The target was the bacterial hydrogenase maturation factor HypA.

Target sequence: MHEGSIARNIIDYVQKVAEENHINTVKKIVVKLGKLHAVVPDALLFFFDIMKKEEKIVEDAVLHLEEEEIVVRCKKCRNEFSVDDRYFVCPACGSPDTEIIKGGDILIVSVEGE

Starting minibinder: QLNSANMTAAERKKAMARLVYLLLQMHRDPGNRERYKPQIRKVYVALMNTDSEEAFETFLRRFEAVMRVFEDAEEAEAYLRALLQ

The predicted pose of the binder on its target:
Amino acid sequence: MHEGSIARNIIDYVQKVAEENHINTVKKIVVKLGKLHAVVPDALLFFFDIMKKEEKIVEDAVLHLEEEEIVVRCKKCRNEFSVDDRYFVCPACGSPDTEIIKGGDILIVSVEGE
Amino acid sequence: QLNSANMTAAERKKAMARLVYLLLQMHRDPGNRERYKPQIRKVYVALMNTDSEEAFETFLRRFEAVMRVFEDAEEAEAYLRALLQ
């Protein structure tokens, strides 16, 4: 399941970062969540909350999610605009030739602890 | 304050399994939600070391979000049970 796999990946990565930075107890994790991934935030947070209790370094950590809108750039006129599922053409020139510049990634922004 | 802070790893794993079990029972039997909630809350408080009502209600909402993501409840139950093995 998508949200369960993402929660596992976050925990695994955060444990690696904590070890590399000599953090014994992780308190806060901030993840930037691109909307292109269609993750249900509450489901991700549920899985994180139960999975974290298996790992001492992260068992008390709080996960904060910052959702990132999908932003595209028109390849024809270079206009940048936000999209949802219904906007696939450039509103400035009508071209459908676009590229995604934001909202396509899941990124761990910070890991805080002691 | 609560004795939950002194749980061993084995006790935490058992508590997680019981928490998921009770949540699934409540999901199957929504007419009796108020019977399940105190039992779930007791395990939640012990496992998460908090007695915040807001945190507990948020946890319940998040569980329901998980159940809505799956196509059927049997698939969700199988996944959640496997997760805790």

All structures and binding effects described here were predicted by computation, and none was measured in an experiment.

Step 1 applied M16L+V66A to the starting design, the initial reference. Predicted target engagement improved greatly. In the binder's first helix, M16 had rested against target K53 and E54, whereas L16 met I50 and K53, gaining a hydrophobic partner. In the third helix, A66 kept the valine's contacts with target A43, F46 and F47, and binder F70 now reached F47 too. The smaller side chain may have let the helix settle closer, though the credit could not be divided between the edits. Both were carried forward as the new reference.

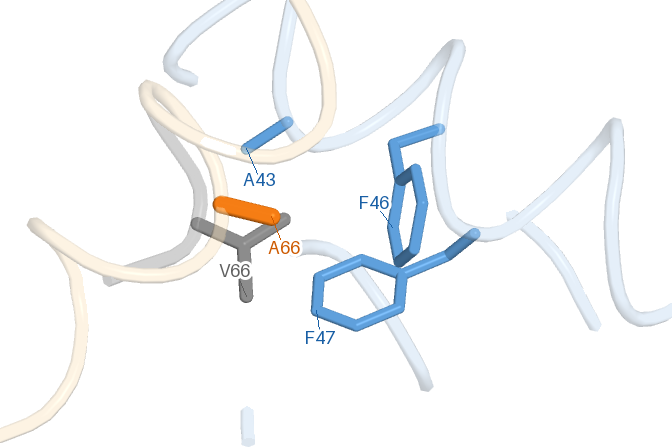
V66A beside target A43, F46 and F47, with the old side chain in gray, the new one in orange and target residues in blue. Throughout, dashed lines are the polar contacts of just the one model drawn; the discussion ignores those that don't recur across predictions.

Step 2 tested A66L+L84Q. For this variant, predicted affinity fell far below that of the reference, and the binder could not be placed reliably. A66 had sat against target A43, F46 and F47, while L84, in the fourth helix, had only grazed I50 and E54. Crowding by the leucine at 66 seemed the likelier cause, but the pair did not isolate it. Neither edit was kept.

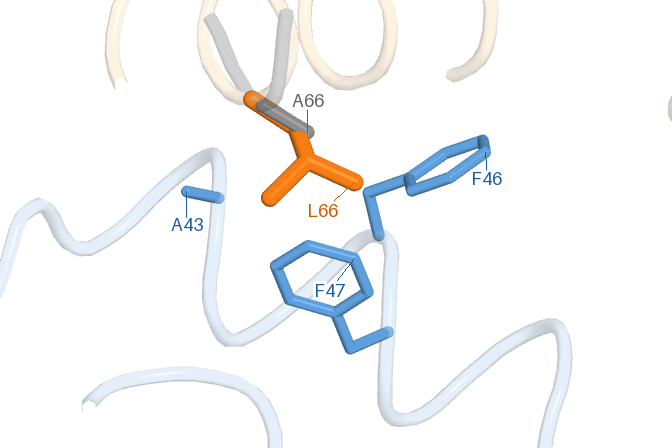
A66L near target A43, F46 and F47, with the variant laid onto the reference pose.

Step 3 compared L23K+V69A with the reference. Of the two, the reference was by far the better predicted binder, and it stayed. L23, in the first helix, had leaned on target F46, but the charged lysine found no lasting partner. In the third helix, A69 kept the valine's contact with target M1 and lost V40. Farther away, binder R12 gave up its salt bridge to E59 and met E54 instead, and binder L16 and L47 lost interactions with K53. Thinner hydrophobic contact may have shifted the binder, with either edit contributing.

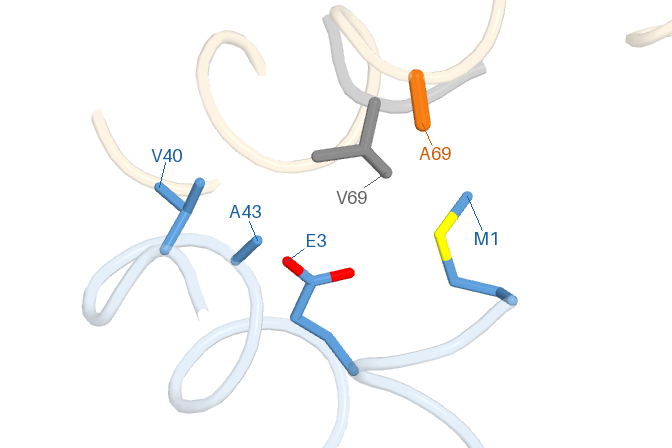
V69A with target M1, E3, V40 and A43.

Step 4 introduced A65E into the reference, producing a large loss in predicted binding. Like the alanine, the glutamate lay against target D42 from the third helix, but it brought a negative charge next to another, which probably caused repulsion. Binder R12 also lost its hydrogen bond to the target K53 backbone, and binder L80 lost contact with F47. The edit was dropped.

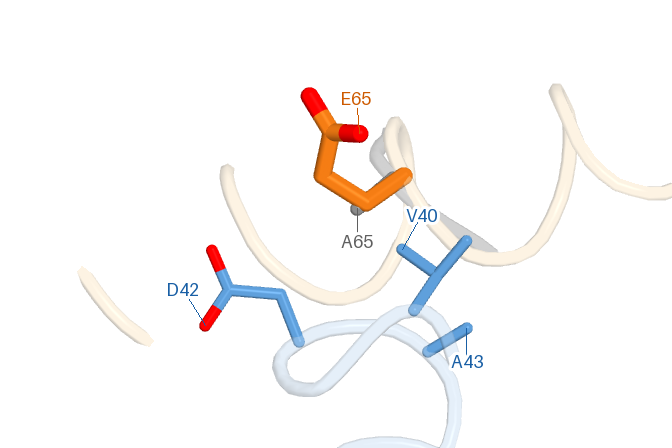
A65E with target V40, D42 and A43.

Step 5 combined F63I+A66N, both in the third helix. Modelled engagement was greatly reduced relative to the reference, and no dependable binding arrangement emerged. F63 had offered an aromatic ring to target F46, which isoleucine could not reproduce. Asparagine put a polar amide where A66 had met the nonpolar A43, F46 and F47. Either change could have disrupted this patch, and both were discarded.

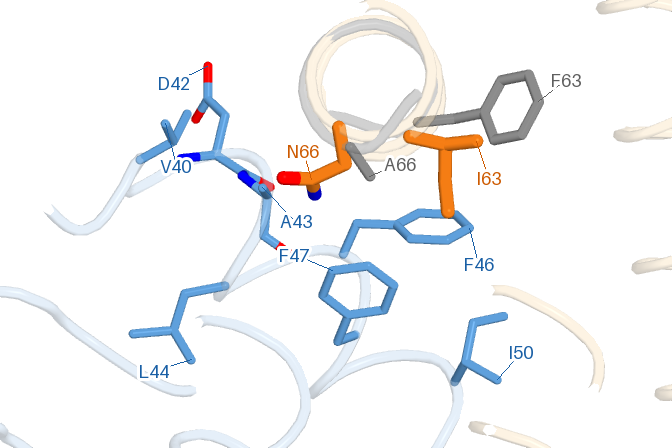
F63I+A66N near target A43, F46, F47 and I50, with the variant laid onto the reference pose.

Step 6 tried A66E alone. For this variant, expected affinity dropped steeply from the reference, and the position of the binder was uncertain. Glutamate is both longer than alanine and charged. Burying it against target A43, F46 and F47 would strip away its water without supplying a countercharge, so size and polarity probably both worked against it. A66 was retained.

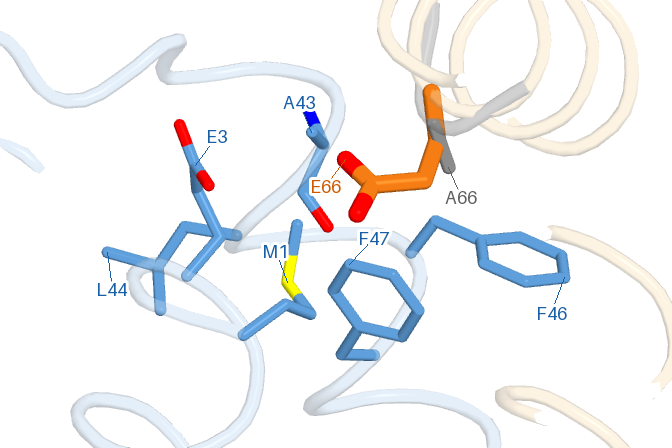
A66E near target A43, F46 and F47, with the variant laid onto the reference pose.

Step 7 set V69S against the reference. Neither was clearly the better predicted binder. The valine's contacts with target M1 and V40 gave way to a hydrogen bond from serine to H2. Binder A65 gained contact with A43 and binder F70 with H2, while binder R61 lost its salt bridge to D42 and L80 lost F47. These exchanges apparently balanced, suggesting that position 69 did not strictly need a hydrophobic side chain. That cast more suspicion on L23K in step 3, although alanine could not have made serine's hydrogen bond. The reference was unchanged.

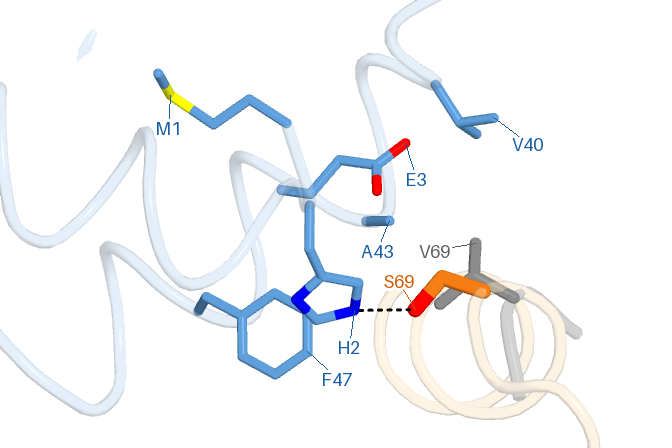
V69S with target M1, H2 and V40.

Step 8 brought R62L+F63L into the reference, at a heavy cost in predicted binding and with no trustworthy placement on the target. R62, in the third helix, had done two jobs: its long side chain lay along target D42, L45 and F46, and its charged tip formed salt bridges with D42 and D49. Leucine could not make those bridges, and F63L simultaneously removed a ring from beside F46. The two effects could not be separated, and the pair was set aside.

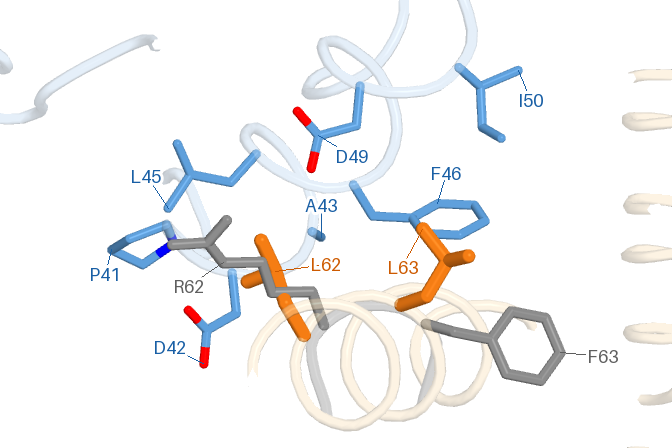
R62L+F63L near target D42, L45, F46 and D49, with the variant laid onto the reference pose.

Step 9 examined L80N, in the fourth helix. Computed engagement was much weaker than for the reference. The leucine had covered part of target F47, whereas the asparagine held no consistent contact. Binder L83 also lost M51, and new contacts from binder A65 to A43 and from V69 to E3 and A43 did not compensate. A polar amide seemed a poor substitute beside the aromatic ring, and L80 stayed.

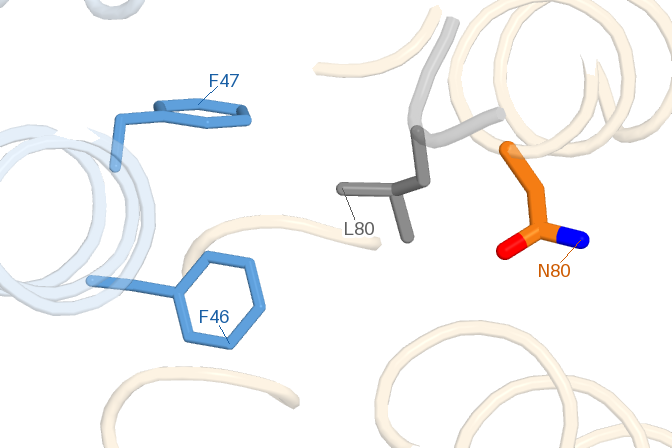
L80N with target F46 and F47.

Step 10 tested A66L on its own. For this variant, predicted affinity fell sharply relative to the reference. The binder adopted a different pose, with L66 against target D49 and K53 instead of A43, F46 and F47. Since leucine is nonpolar, this pointed to a lack of room at the original site. It also showed that A66L could produce a large predicted loss without L84Q, its partner in step 2. The edit was not kept.

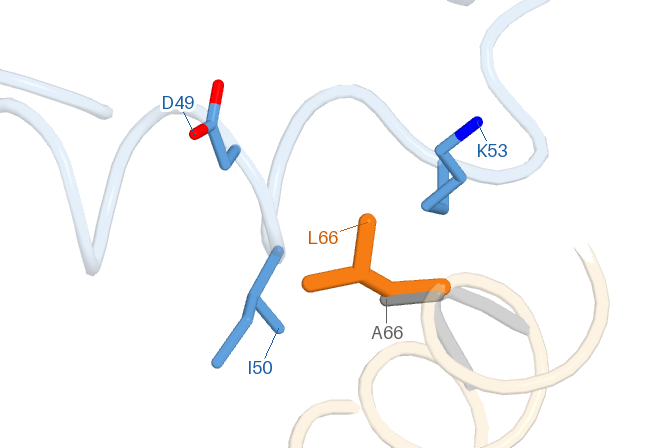
A66L with target D49, I50 and K53, with the reference binder laid onto the variant's pose.

Step 11 paired R62Y+A66P. Of the variant and the reference, the reference was predicted to bind much better, and the variant had no well-defined pose. Tyrosine offered bulk but lacked the positive charge with which R62 had engaged target D42 and D49. Proline, which has no backbone amide hydrogen, may have bent the third helix just where A66 met F46 and F47. Both were plausible causes, and neither edit went forward.

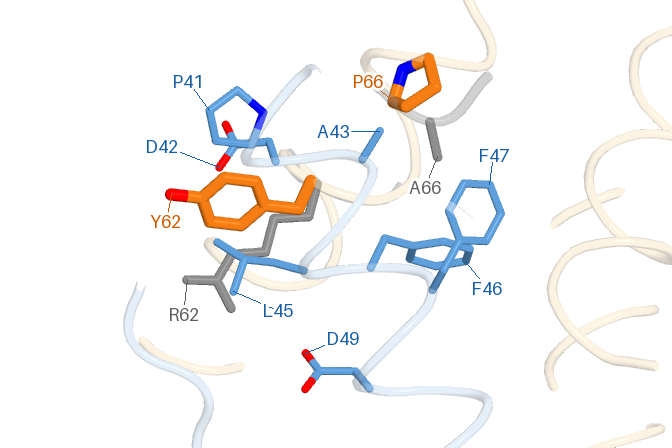
R62Y+A66P near target D42, F46, F47 and D49, with the variant laid onto the reference pose.

Step 12 introduced F63L+A66Q into the reference and produced a severe loss in modelled binding. The complex was too uncertain for new contacts to be read. Glutamine added length and polarity where alanine had fitted against target A43, F46 and F47, in keeping with the earlier difficulties at 66. The contribution of losing the F63 ring beside F46 remained unresolved. Both edits were dropped.

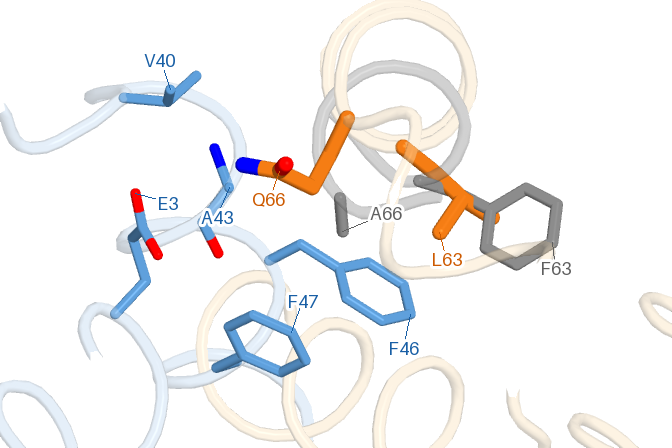
F63L+A66Q near target A43, F46 and F47, with the variant laid onto the reference pose.

Step 13 tried L83M, in the fourth helix. Predicted engagement improved over the reference. There, the leucine had touched only target M51, while the methionine reached F47, I50 and M51. Its longer, unbranched and flexible side chain probably followed this hydrophobic surface more closely. L83M joined M16L and V66A in the new reference.

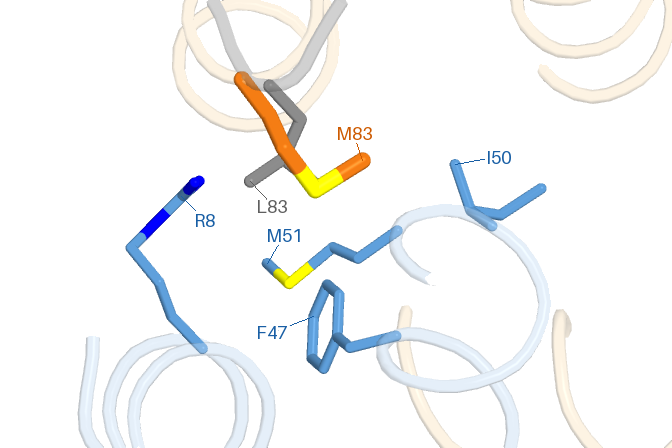
L83M with target F47, I50 and M51.

Step 14 tested R62V alone. For this variant, computed affinity fell far below the updated reference, and no reliable pose was found. Valine was too short to reproduce the arginine's reach along target D42, L45 and F46, and it could not pair with D42 or D49. It is also a poorer helix former. This single edit supported the importance of R62, whose absence might have sufficed to explain steps 8 and 11. The arginine stayed.

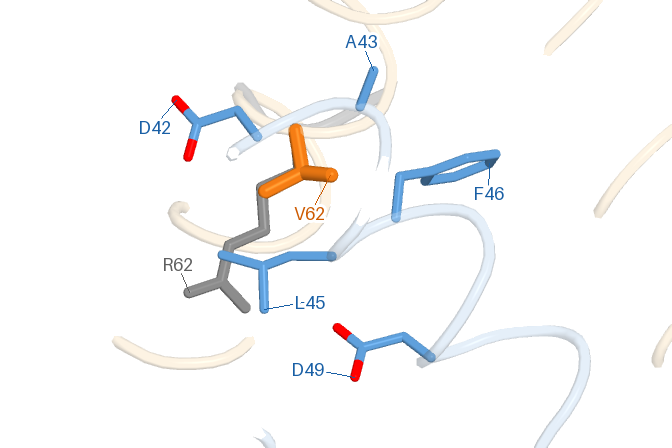
R62V near target D42, L45, F46 and D49, with the variant laid onto the reference pose.

Step 15 compared L23F with the reference. The reference was the better predicted binder of the two. L23 had rested against target F46, but the larger phenylalanine only brushed it, and a new contact between binder L47 and target K53 did not make up the difference. The rigid ring probably fitted this space less well than leucine, despite being hydrophobic. L23 was retained.

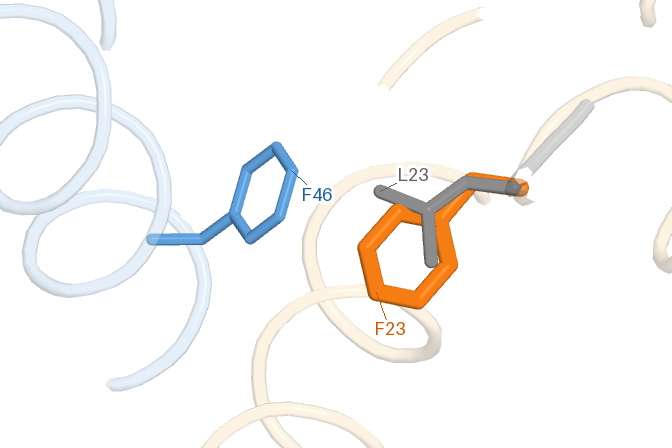
L23F beside target F46.

Step 16 introduced R12K, in the first helix, into the reference and produced a gain in predicted binding. R12 had bridged to target E59 in the starting design, but in the current reference it made only a glancing contact with K53. K12 restored the salt bridge to E59. Both side chains are positive, so the benefit probably came from how the lysine positioned its charge. The edit was kept.

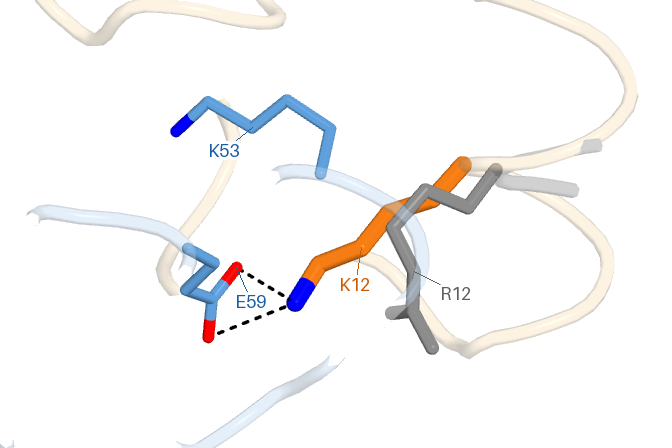
R12K with target K53 and E59.

The best design overall carried R12K+M16L+V66A+L83M. It was predicted to bind far better than the starting design, with a confidently modelled interface.

Final sequence: QLNSANMTAAEKKKALARLVYLLLQMHRDPGNRERYKPQIRKVYVALMNTDSEEAFETFLRRFEAAMRVFEDAEEAEAYLRAMLQ

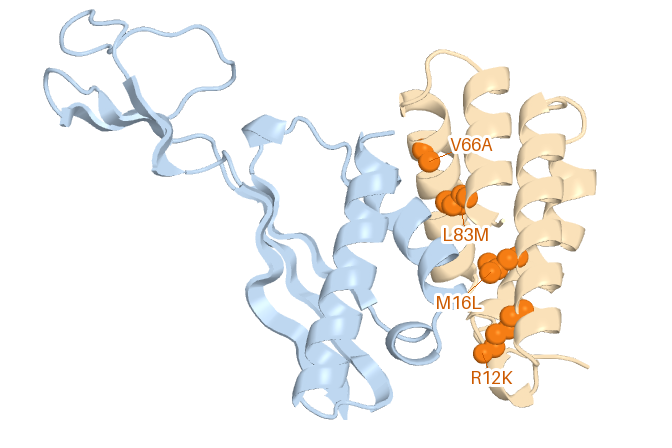
The whole final complex, with the target in pale blue, the binder in pale orange and side chains that differ from the start as orange spheres.

The predictions favored close nonpolar coverage of the target's helical face at A43, F46, F47, I50 and M51. Binder L23, F59 and F63 surrounded F46, while F70, Y79 and L80 covered F47, and L16 and F59 met I50. Between the two target rings, position 66 favored a small alanine. Leucine suited 23 and 80, and flexible methionine suited 83, against I50 and M51. The individual value of L16 and F63 was less certain, since those positions were only edited in pairs.

Around that patch, the predictions favored positive charges facing the target's acids: arginine at binder 62 for D42 and D49, and lysine at 12 for E59. Binder S4 also hydrogen-bonded to E59, and the backbone of binder L47 to target K53. Position 69, near the target's N-terminus, accepted either valine or serine. The models disfavored bulky or charged side chains at 66, an acid at 65 beside target D42, a polar residue at 80, an aromatic ring at 23, and uncharged replacements for R62.